The target is a HEAT domain containing protein from Halothiobacillus.

Target sequence: MAATFFCPQCFTKVAESTEICPHCHTNIKQYLHHVPYVTRLIHALGHPESEARMSATIALAGLAAPEAVKPLLDLIAQWPSDVVQGTQAIDALMQINTKEARQGIDTISKTHPSAVIRHVAERALSRLLEG

Starting antibody Fv, numbered sequentially along each chain: VH: QVQLVQSGAEVKKPGASVKVSCKASGYTLSLYNMSWVRQAPGQGLEWMGVIAVGGSTSYAQKLQGRVTMTTDTSTSTAYMELRSLRSDDTAVYYCARLYRTWLDVWGQGTTVTVSS VL: DIQMTQSPSSLSASVGDRVTITCRASEDIDTYLSWYQQKPGKAPKLLIYAADNLQTGVPSRFSGSGSGTDFTLTISSLQPEDFATYYCQQSGTLSTFGQGTKLEIK

This is the structural model for those sequences.
């Protein structure tokens, strides 16, 4: 099976050899060169394919990027029924572990529409407080 | 608050050039594509072109050869220059941020009047 | 260039009516279509992106549908503030706008 390639700016499918995206006109090599990796990962949290959002979430967790906190909280809210993605996003927030991340997890534990996600957030808070 | 603020109205004679500025605030201009759109009096929207991250441009075929789009990252300002003006270039000119494939933030518009 | 044809060019409707505006592309543009609202003297405002996604802050009475060549913007219960001109825009190849649909309240 051939790999699927996406424009890093607009997420349209493109051939691997594509230099300029036909849909958003981005020069793909120049975009990848000029836009910081963390910024590209945060942008990919809006990707239409769940596997791409998942890969971005995992990478952001590994970087422990504080600027990803608000985007990750938004991801959990925008996809309330995707419990696998939500669980991974909470794990990423735990690895970042800023005040804003902990406050966001606390709010999710109380207000998120999925009981599974509320439970995951509650357990995440307990683990952060116990050390 | 993401905002695009454009330069003021211009009156030009046929054959002259106009350069419209578009100052971005609330985001980093050089990390996003910028489109320009114009609207003649009483008419619809006409896409003019786009300047992409890294400086590459694509223009509407009708305007090829007469339009130049640039950015100045040090001042967070995009520019559109239209040369060899004609009376049918009289329009309101908008800059708009291209987010993925749609225009999510628009400037207030710049009126350019071309008359003898 | 891909031609975009809107229908109707204008229409009059009453508050509370269901309004439908259509846009046809001369070529298959998948879902690379957006809808904009423009009030007199103002810049356009994004309503719908990627054919059927509602922009943040846009009332839920607005909806979009379609793919390929035929697209529809629907206002389920017209309000006085919806009095405007509506444009579609394709982004399948470069970009083009439809000619606009002027919505007047009767």
């Amino acid at each position: 099976m051939a790999a699927t390639f996406f424009c890093p700016q607009c997420f349209t499918k493109v051939a691997e050899s594509t230099e300029i995206c036909p849909h958003c006109h981005t020069n793909i090599k120049q975009y990848l060169h000029h836009v910081p990796y963390v910024t590209r990962l945060i942008h990919a949290l809006g990707h239409p394919e769940s596997e791409a959002r998942m890969s971005a979430t995992i990478a952001l967790a590994g970087l422990a990027a504080p600027e990803a906190v608000k985007p990750l909280l938004d991801l959990i809210a925008q996809w309330p029924s995707d419990v696998v993605q939500g669980t991974q996003a909470i794990d990423a927030l735990m690895q970042i572990n800023t005040k804003e991340a902990r406050q966001g997890i606390d709010t999710i534990s109380k207000t998120h529409p999925s009981a599974v996600i509320r439970h995951v957030a509650e357990r995440a808070l307990s683990r952060l407080l116990e050390g | 608050q993401v905002q695009l603020v454009q330069s003021g109205a211009e009156v030009k004679k046929p054959g002259a050039s106009v350069k419209v500025s578009c100052k971005a605030s609330g985001y980093t201009l050089s990390l996003y594509n910028m489109s320009w759109v114009r609207q003649a009096p009483g008419q619809g929207l006409e896409w003019m072109g786009v300047i992409a991250v890294g400086g590459s441009t694509s223009y509407a075929q009708k305007l090829q050869g007469r339009v130049t789009m640039t950015t100045d990252t040090s001042t967070s300002t995009a520019y559109m220059e239209l040369r060899s003006l004609r009376s049918d270039d009289t329009a309101v000119y908008y800059c708009a941020r291209l987010y993925r494939t749609w225009l999510d933030v628009w400037g207030q518009g710049t009126t350019v009047t071309v008359s003898s | 260039d891909i031609q975009m044809t809107q229908s109707p060019s204008s229409l009059s409707a009453s508050v509370g009516d269901r309004v439908t505006i259509t846009c046809r592309a001369s070529e298959d543009i998948d879902t690379y279509l957006s809808w904009y609202q423009q009030k007199p003297g103002k810049a356009p405002k994004l309503l719908i992106y990627a054919a059927d996604n509602l922009q943040t802050g846009v009332p839920s009475r607005f909806s979009g549908s379609g793919s390929g060549t035929d697209f529809t913007l629907t206002i389920s219960s017209l309000q006085p503030e919806d009095f405007a001109t509506y444009y579609c825009q394709q982004s399948g190849t470069l970009s083009t706008f439809g000619q606009g649909t002027k919505l007047e309240i009767k």

All structures and binding effects described here are computed predictions, not laboratory measurements.

## Candidate 1: VL G92Y

VL Gly92, in CDR-L3, makes a backbone hydrogen bond to target His23. The swap to tyrosine is predicted to improve binding, and this candidate replaces the starting design as the incumbent.

VL Tyr92 keeps the bond and also rests against His23, which probably explains the gain. Nearby, VL Ser91 loses its backbone bond to that histidine, and VL Tyr32 trades packing for a hydrogen bond at target Thr12.

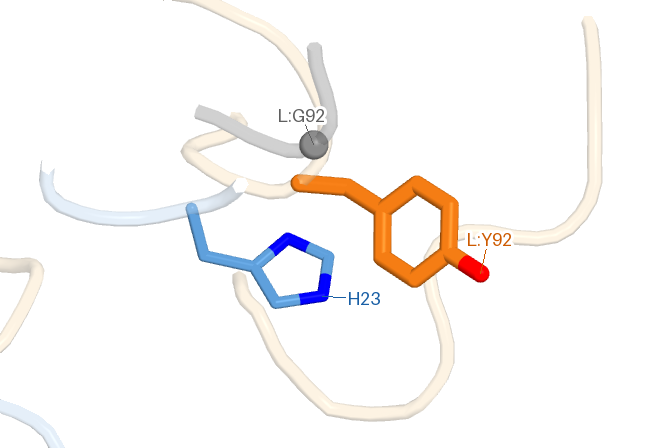
VL G92Y beside target His23, with the old side chain in gray, the new one in orange and target residues in blue. Here and below, any dashes link polar atoms that lie close in one sampled model; the discussion ignores those that don't recur across predictions.

## Candidate 2: VH L31F

VH Leu31, in CDR-H1, lies against target Val35. With phenylalanine here, computed binding goes up, and the swap is carried forward.

The ring reaches target Pro36 and Thr39 as well as Val35. A broader hydrophobic side chain seems to cover this largely nonpolar patch more fully.

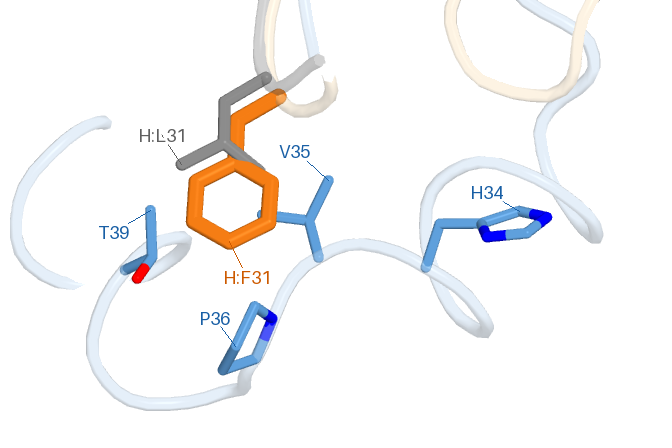
VH L31F with target His34, Val35, Pro36 and Thr39.

## Candidate 3: VH F31G

VH Phe31 covers target Val35, Pro36 and Thr39. The glycine candidate is far inferior by the score, so phenylalanine stays.

VH Gly31 makes a backbone hydrogen bond to target Gln9 but has no side chain to cover the patch. The bond apparently cannot make up for the lost packing.

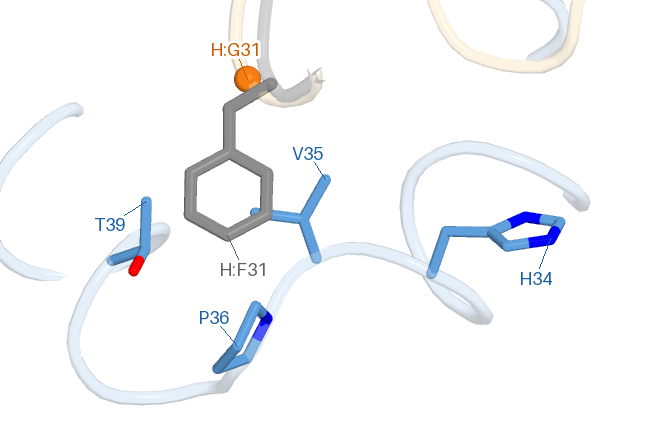
VH F31G with target His34, Val35, Pro36 and Thr39.

## Candidate 4: VH T101I

In the incumbent, VH Thr101 of CDR-H3 touches target Cys10 and His23. Isoleucine is predicted to be tolerated, with no clear gain, and is not adopted.

It contacts target Cys10 and Cys24. VL Tyr32 returns from hydrogen bonding to packing at target Thr12, and VL Leu94 loses contact with target His25. These exchanges may simply cancel out.

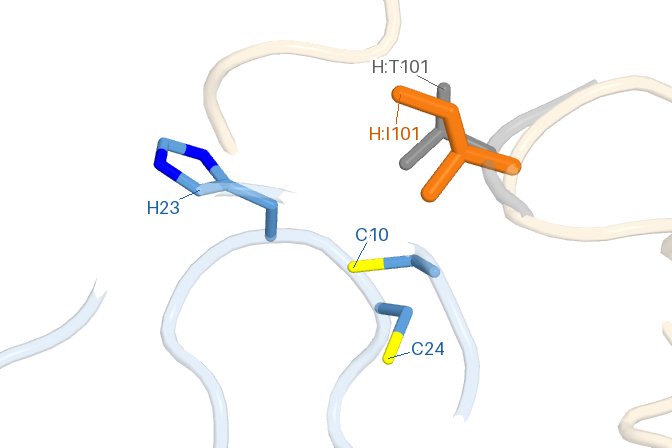
VH T101I with target Cys10, His23 and Cys24.

## Candidate 5: VH L98H + VL T56S

VH Leu98 in CDR-H3 only grazes target Gln9 and Cys24, as VL Thr56 in CDR-L2 does target Gln78. With histidine and serine in their respective places, computed binding is about level, and the incumbent stands.

Neither new residue keeps a stable contact, so little seems to be at stake here. VH Ser30 gains packing and a hydrogen bond with target His34, without evident net benefit.

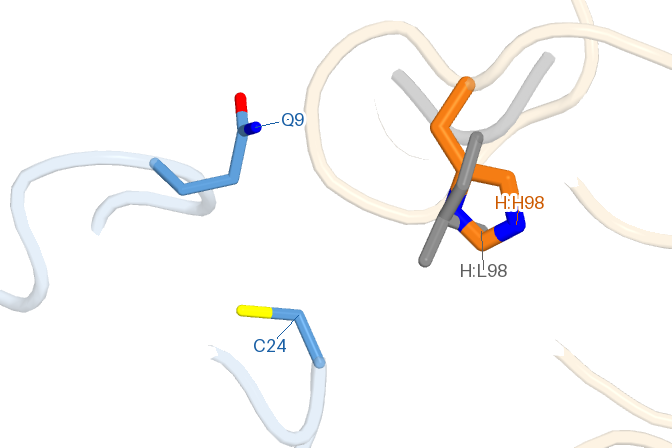
VH L98H with target Gln9 and Cys24.

## Candidate 6: VL Y92K

VL Tyr92 holds target His23 through packing and a backbone hydrogen bond. Lysine is predicted to weaken binding and is set aside.

Both kinds of contact survive, and VH Ser30 again engages target His34, so the contacts alone do not explain the drop. A flat ring may fit the histidine better than a flexible, charged chain does.

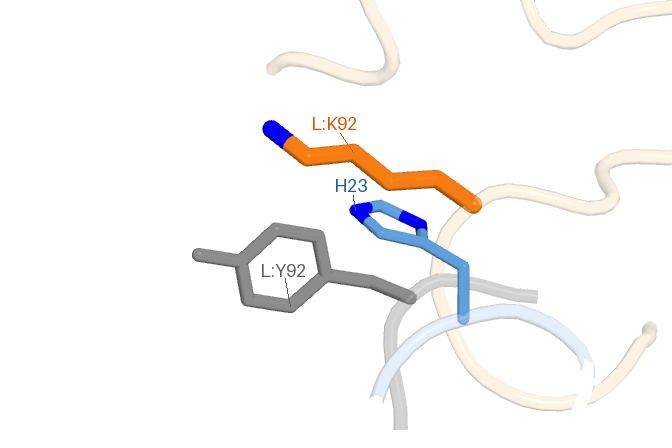
VL Y92K beside target His23.

## Candidate 7: VL Y92R

Arginine now takes the place of VL Tyr92 against target His23. Computed binding goes down, and the incumbent keeps tyrosine.

The contacts match those seen with lysine, including the additions at VH Ser30. Together, these candidates suggest that length and positive charge are no substitute for an aromatic ring here.

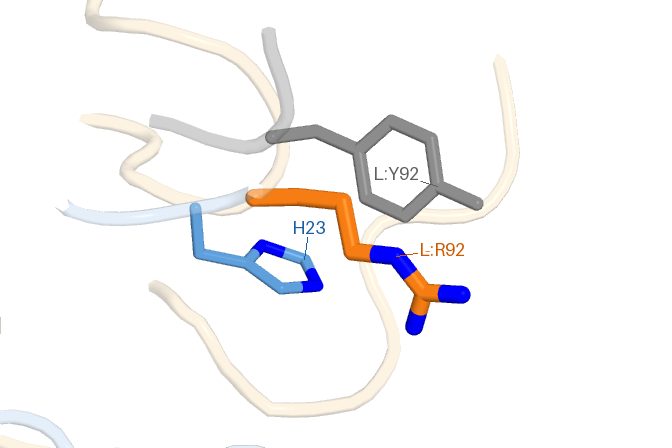
VL Y92R beside target His23.

## Candidate 8: VH V50I + VL S95K

In the incumbent, VH Val50 of CDR-H2 just brushes target His25, while VL Ser95 of CDR-L3 has no lasting target contact. Swapping them to isoleucine and lysine is predicted to be advantageous, and both enter the incumbent.

VH Ile50 sits against His25, which VL Lys95 only skims. VH Leu98 gains packing with target Cys24, VH Arg100 a bond to the backbone of target Gly46, and VL Tyr32 packing with target Thr12. VL Tyr32 and Leu94 lose their packing with target His23 and His25, respectively. Isoleucine's extra carbon may fill a gap, but neither swap is tested alone, so the credit cannot be assigned.

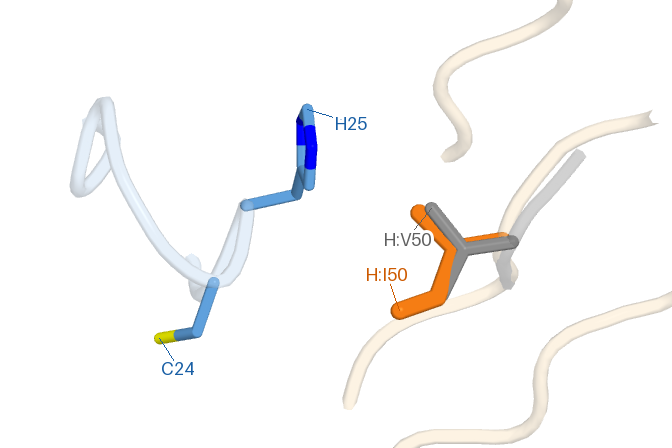
VH V50I with target Cys24 and His25.

## Candidate 9: VH I50K

VH Ile50 presses against target His25. Lysine here is predicted to be severely damaging, and isoleucine remains.

The candidate cannot be placed reliably on the target, leaving its contacts unknown. One possibility is that a long, charged side chain is costly to bury in a space that accepts valine or isoleucine.

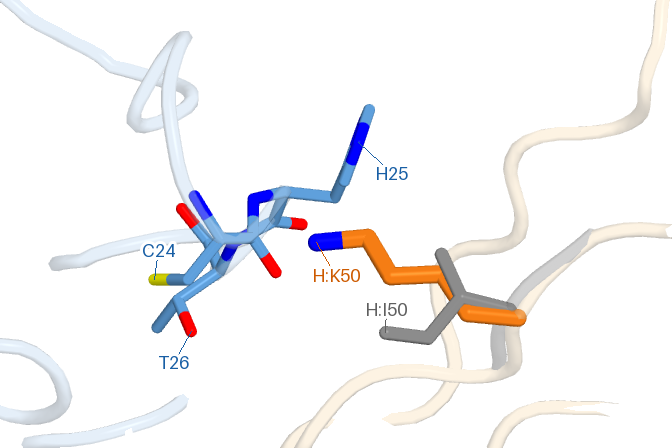
VH I50K laid onto the earlier design's pose, with target Cys24, His25 and Thr26.

## Candidate 10: VH R100H

VH Arg100, in CDR-H3, lies along target Cys10, Phe11 and Pro48. It hydrogen bonds to the backbone of target Gly46 and, through its own backbone, to target Gln9. Histidine is predicted to impair binding and is not kept.

VH His100 retains target Gln9 and Phe11, touches His43, Gly46 and His47, and bonds to the His43 backbone. VL Leu54 and Thr56 also gain bonds to target Gln78. These additions apparently do not replace arginine's reach to Cys10 and Pro48 or its bond to Gly46.

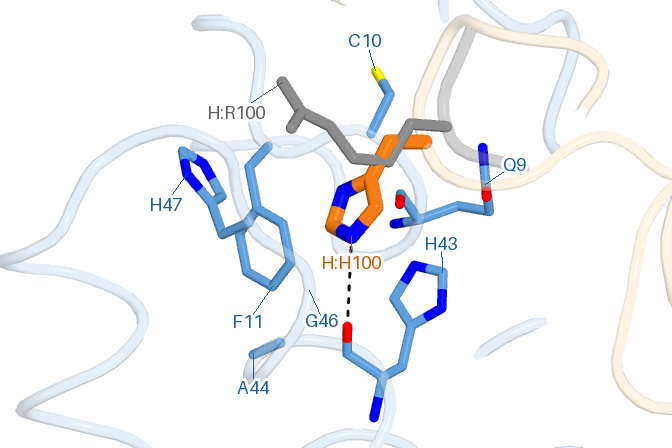
VH R100H with target Gln9, Cys10, Phe11, His43, Ala44, Gly46 and His47.

## Candidate 11: VL Y92G

This swap returns VL Tyr92, which packs against and bonds to target His23, to the starting glycine. Computed binding falls steeply, and tyrosine stays.

Glycine hardly meets His23, and VH Ser58 loses its hydrogen bond to target His25. The ring may therefore help seat this whole stretch of target loop.

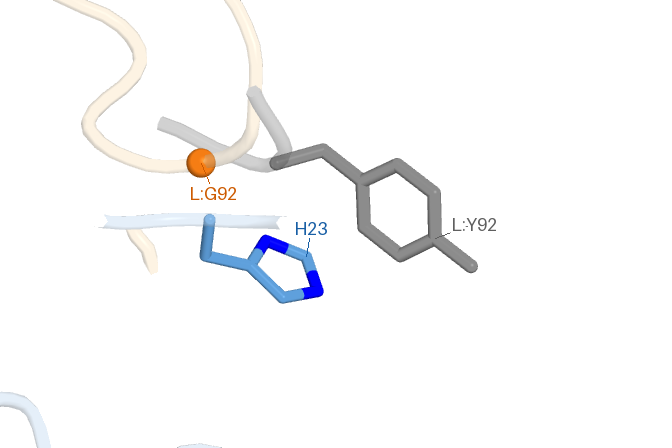
VL Y92G beside target His23.

## Candidate 12: VH S58D

VH Ser58, in CDR-H2, both touches and hydrogen bonds to target His25. The aspartate candidate is about equal by the score, leaving the incumbent unchanged.

Aspartate preserves both interactions. A small hydrogen-bonding side chain seems sufficient, with no clear reward for negative charge.

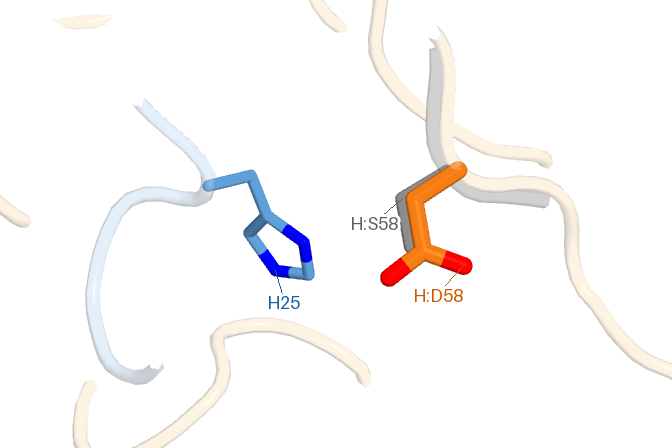
VH S58D beside target His25.

## Candidate 13: VH N33I

VH Asn33, in CDR-H1, hydrogen bonds to target Thr26 and the backbone of target Cys24. Isoleucine is predicted to weaken binding greatly, so asparagine is retained.

VH Ile33 touches target Gln9 and Cys24, but its side chain cannot form either bond. VH Ser58 also loses its bond to target His25, and VH Leu98 its packing with Cys24. Polar groups left without partners probably account for much of the cost.

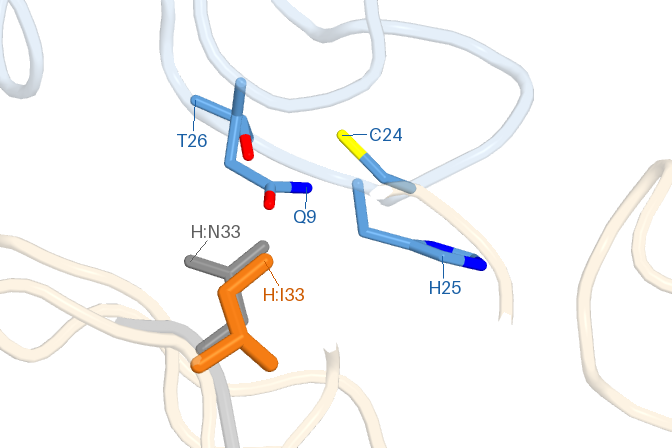
VH N33I with target Gln9, Cys24, His25 and Thr26.

## Candidate 14: VH G54L + VH T101L

VH Gly54 in CDR-H2 makes only glancing contact with target Gln30 and His34, and VH Thr101 rests on target Cys10. With leucine at both positions, the candidate is inferior by the score and is dropped.

VH Leu54 packs against Gln30 and His34, VH Leu101 spans target Cys10, Thr12, His23 and Cys24, and VH Ser30 engages His34. However, VH Leu98 loses its packing with Cys24, while VH Arg100 and VL Thr93 lose backbone bonds to target Gln9 and His25, respectively. The added bulk may displace these neighbors, though neither swap can be singled out.

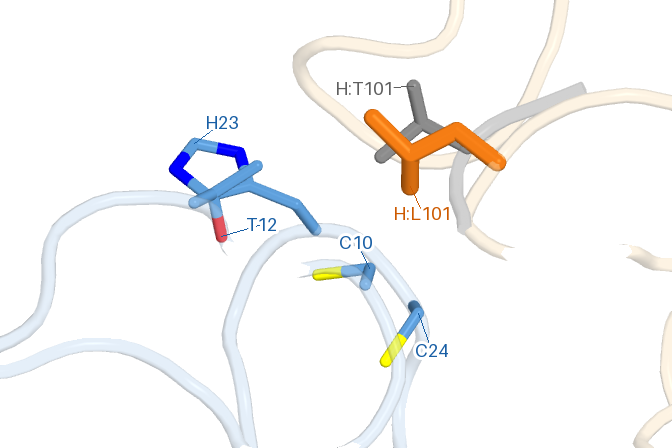
VH T101L with target Cys10, Thr12, His23 and Cys24.

## Candidate 15: VH F31L + VL Y49W

VH Phe31 spans target Val35, Pro36 and Thr39, while the framework residue VL Tyr49 scarcely reaches target Gln78. The paired swap to leucine and tryptophan is predicted to impair binding, and the incumbent holds.

VH Leu31 touches only Val35, and VL Trp49 makes no consistent contact. Given candidate 2, reduced coverage at VH position 31 is the likely cause, although tryptophan may contribute.

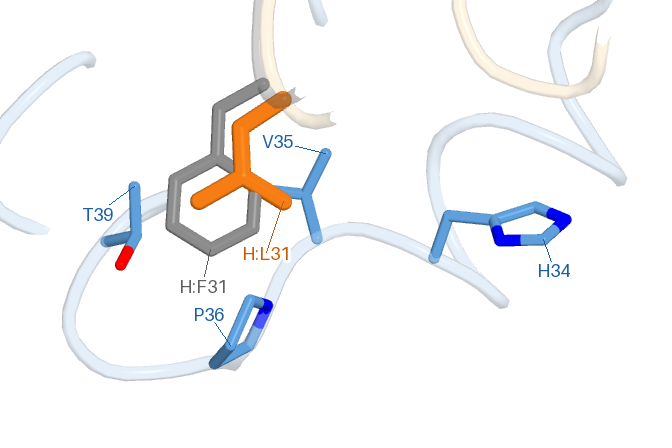
VH F31L with target His34, Val35, Pro36 and Thr39.

## Candidate 16: VL Y49R

VL Tyr49, in marginal contact with target Gln78, becomes arginine. Computed binding is essentially unchanged, and the swap is not adopted.

VL Arg49 finds no stable partner on the target, although VL Leu94 gains contact with target Cys24. This framework position appears peripheral.

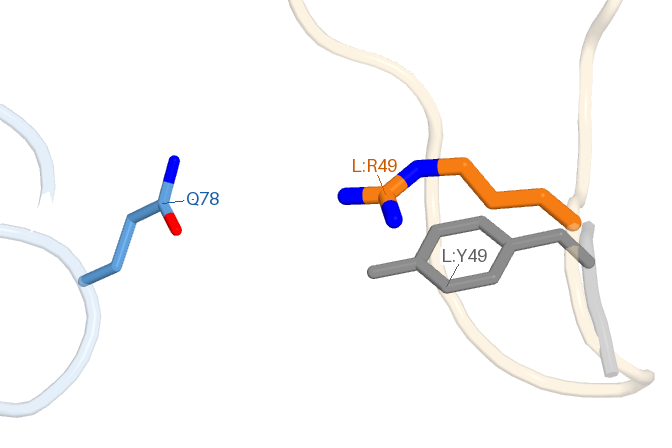
VL Y49R beside target Gln78.

## The final design

The best design is candidate 8, which carries VH L31F + VH V50I + VL G92Y + VL S95K. It is far superior to the starting design by the score, and its interface is predicted with confidence.

Final sequence: VH: QVQLVQSGAEVKKPGASVKVSCKASGYTLSFYNMSWVRQAPGQGLEWMGIIAVGGSTSYAQKLQGRVTMTTDTSTSTAYMELRSLRSDDTAVYYCARLYRTWLDVWGQGTTVTVSS VL: DIQMTQSPSSLSASVGDRVTITCRASEDIDTYLSWYQQKPGKAPKLLIYAADNLQTGVPSRFSGSGSGTDFTLTISSLQPEDFATYYCQQSYTLKTFGQGTKLEIK

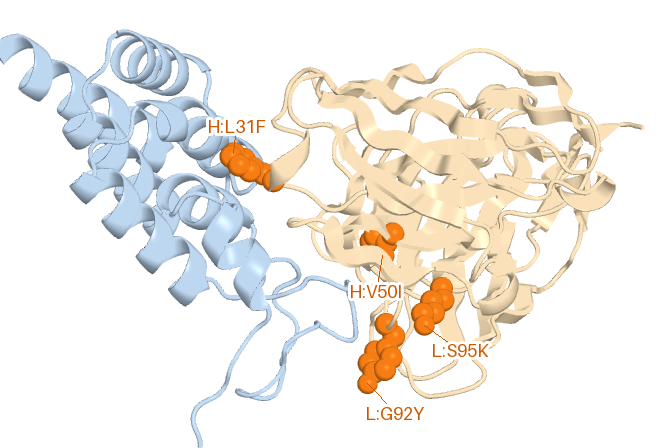
The whole final complex, with the target in pale blue, the binder in pale orange and side chains that differ from the start as orange spheres.

## What the predictions favor

The predictions favor a close, chemically matched fit around the target loop from His23 to Thr26. That means an aromatic ring at VL 92, the hydrogen bonds of asparagine at VH 33, a branched hydrophobic residue at VH 50, and a small polar residue such as serine or aspartate at VH 58. Beyond that loop, they favor phenylalanine at VH 31 over target Val35, Pro36 and Thr39, and arginine at VH 100 bridging target Cys10 and Phe11 to Gly46 and Pro48.

The largest predicted losses come from glycine at VH 31 or VL 92, lysine at VH 50 and isoleucine at VH 33. Lysine or arginine at VL 92, histidine at VH 100, and leucines at VH 54 and 101 together are also best avoided. Extra contacts alone do not ensure better computed binding, especially when existing hydrogen bonds are lost in exchange.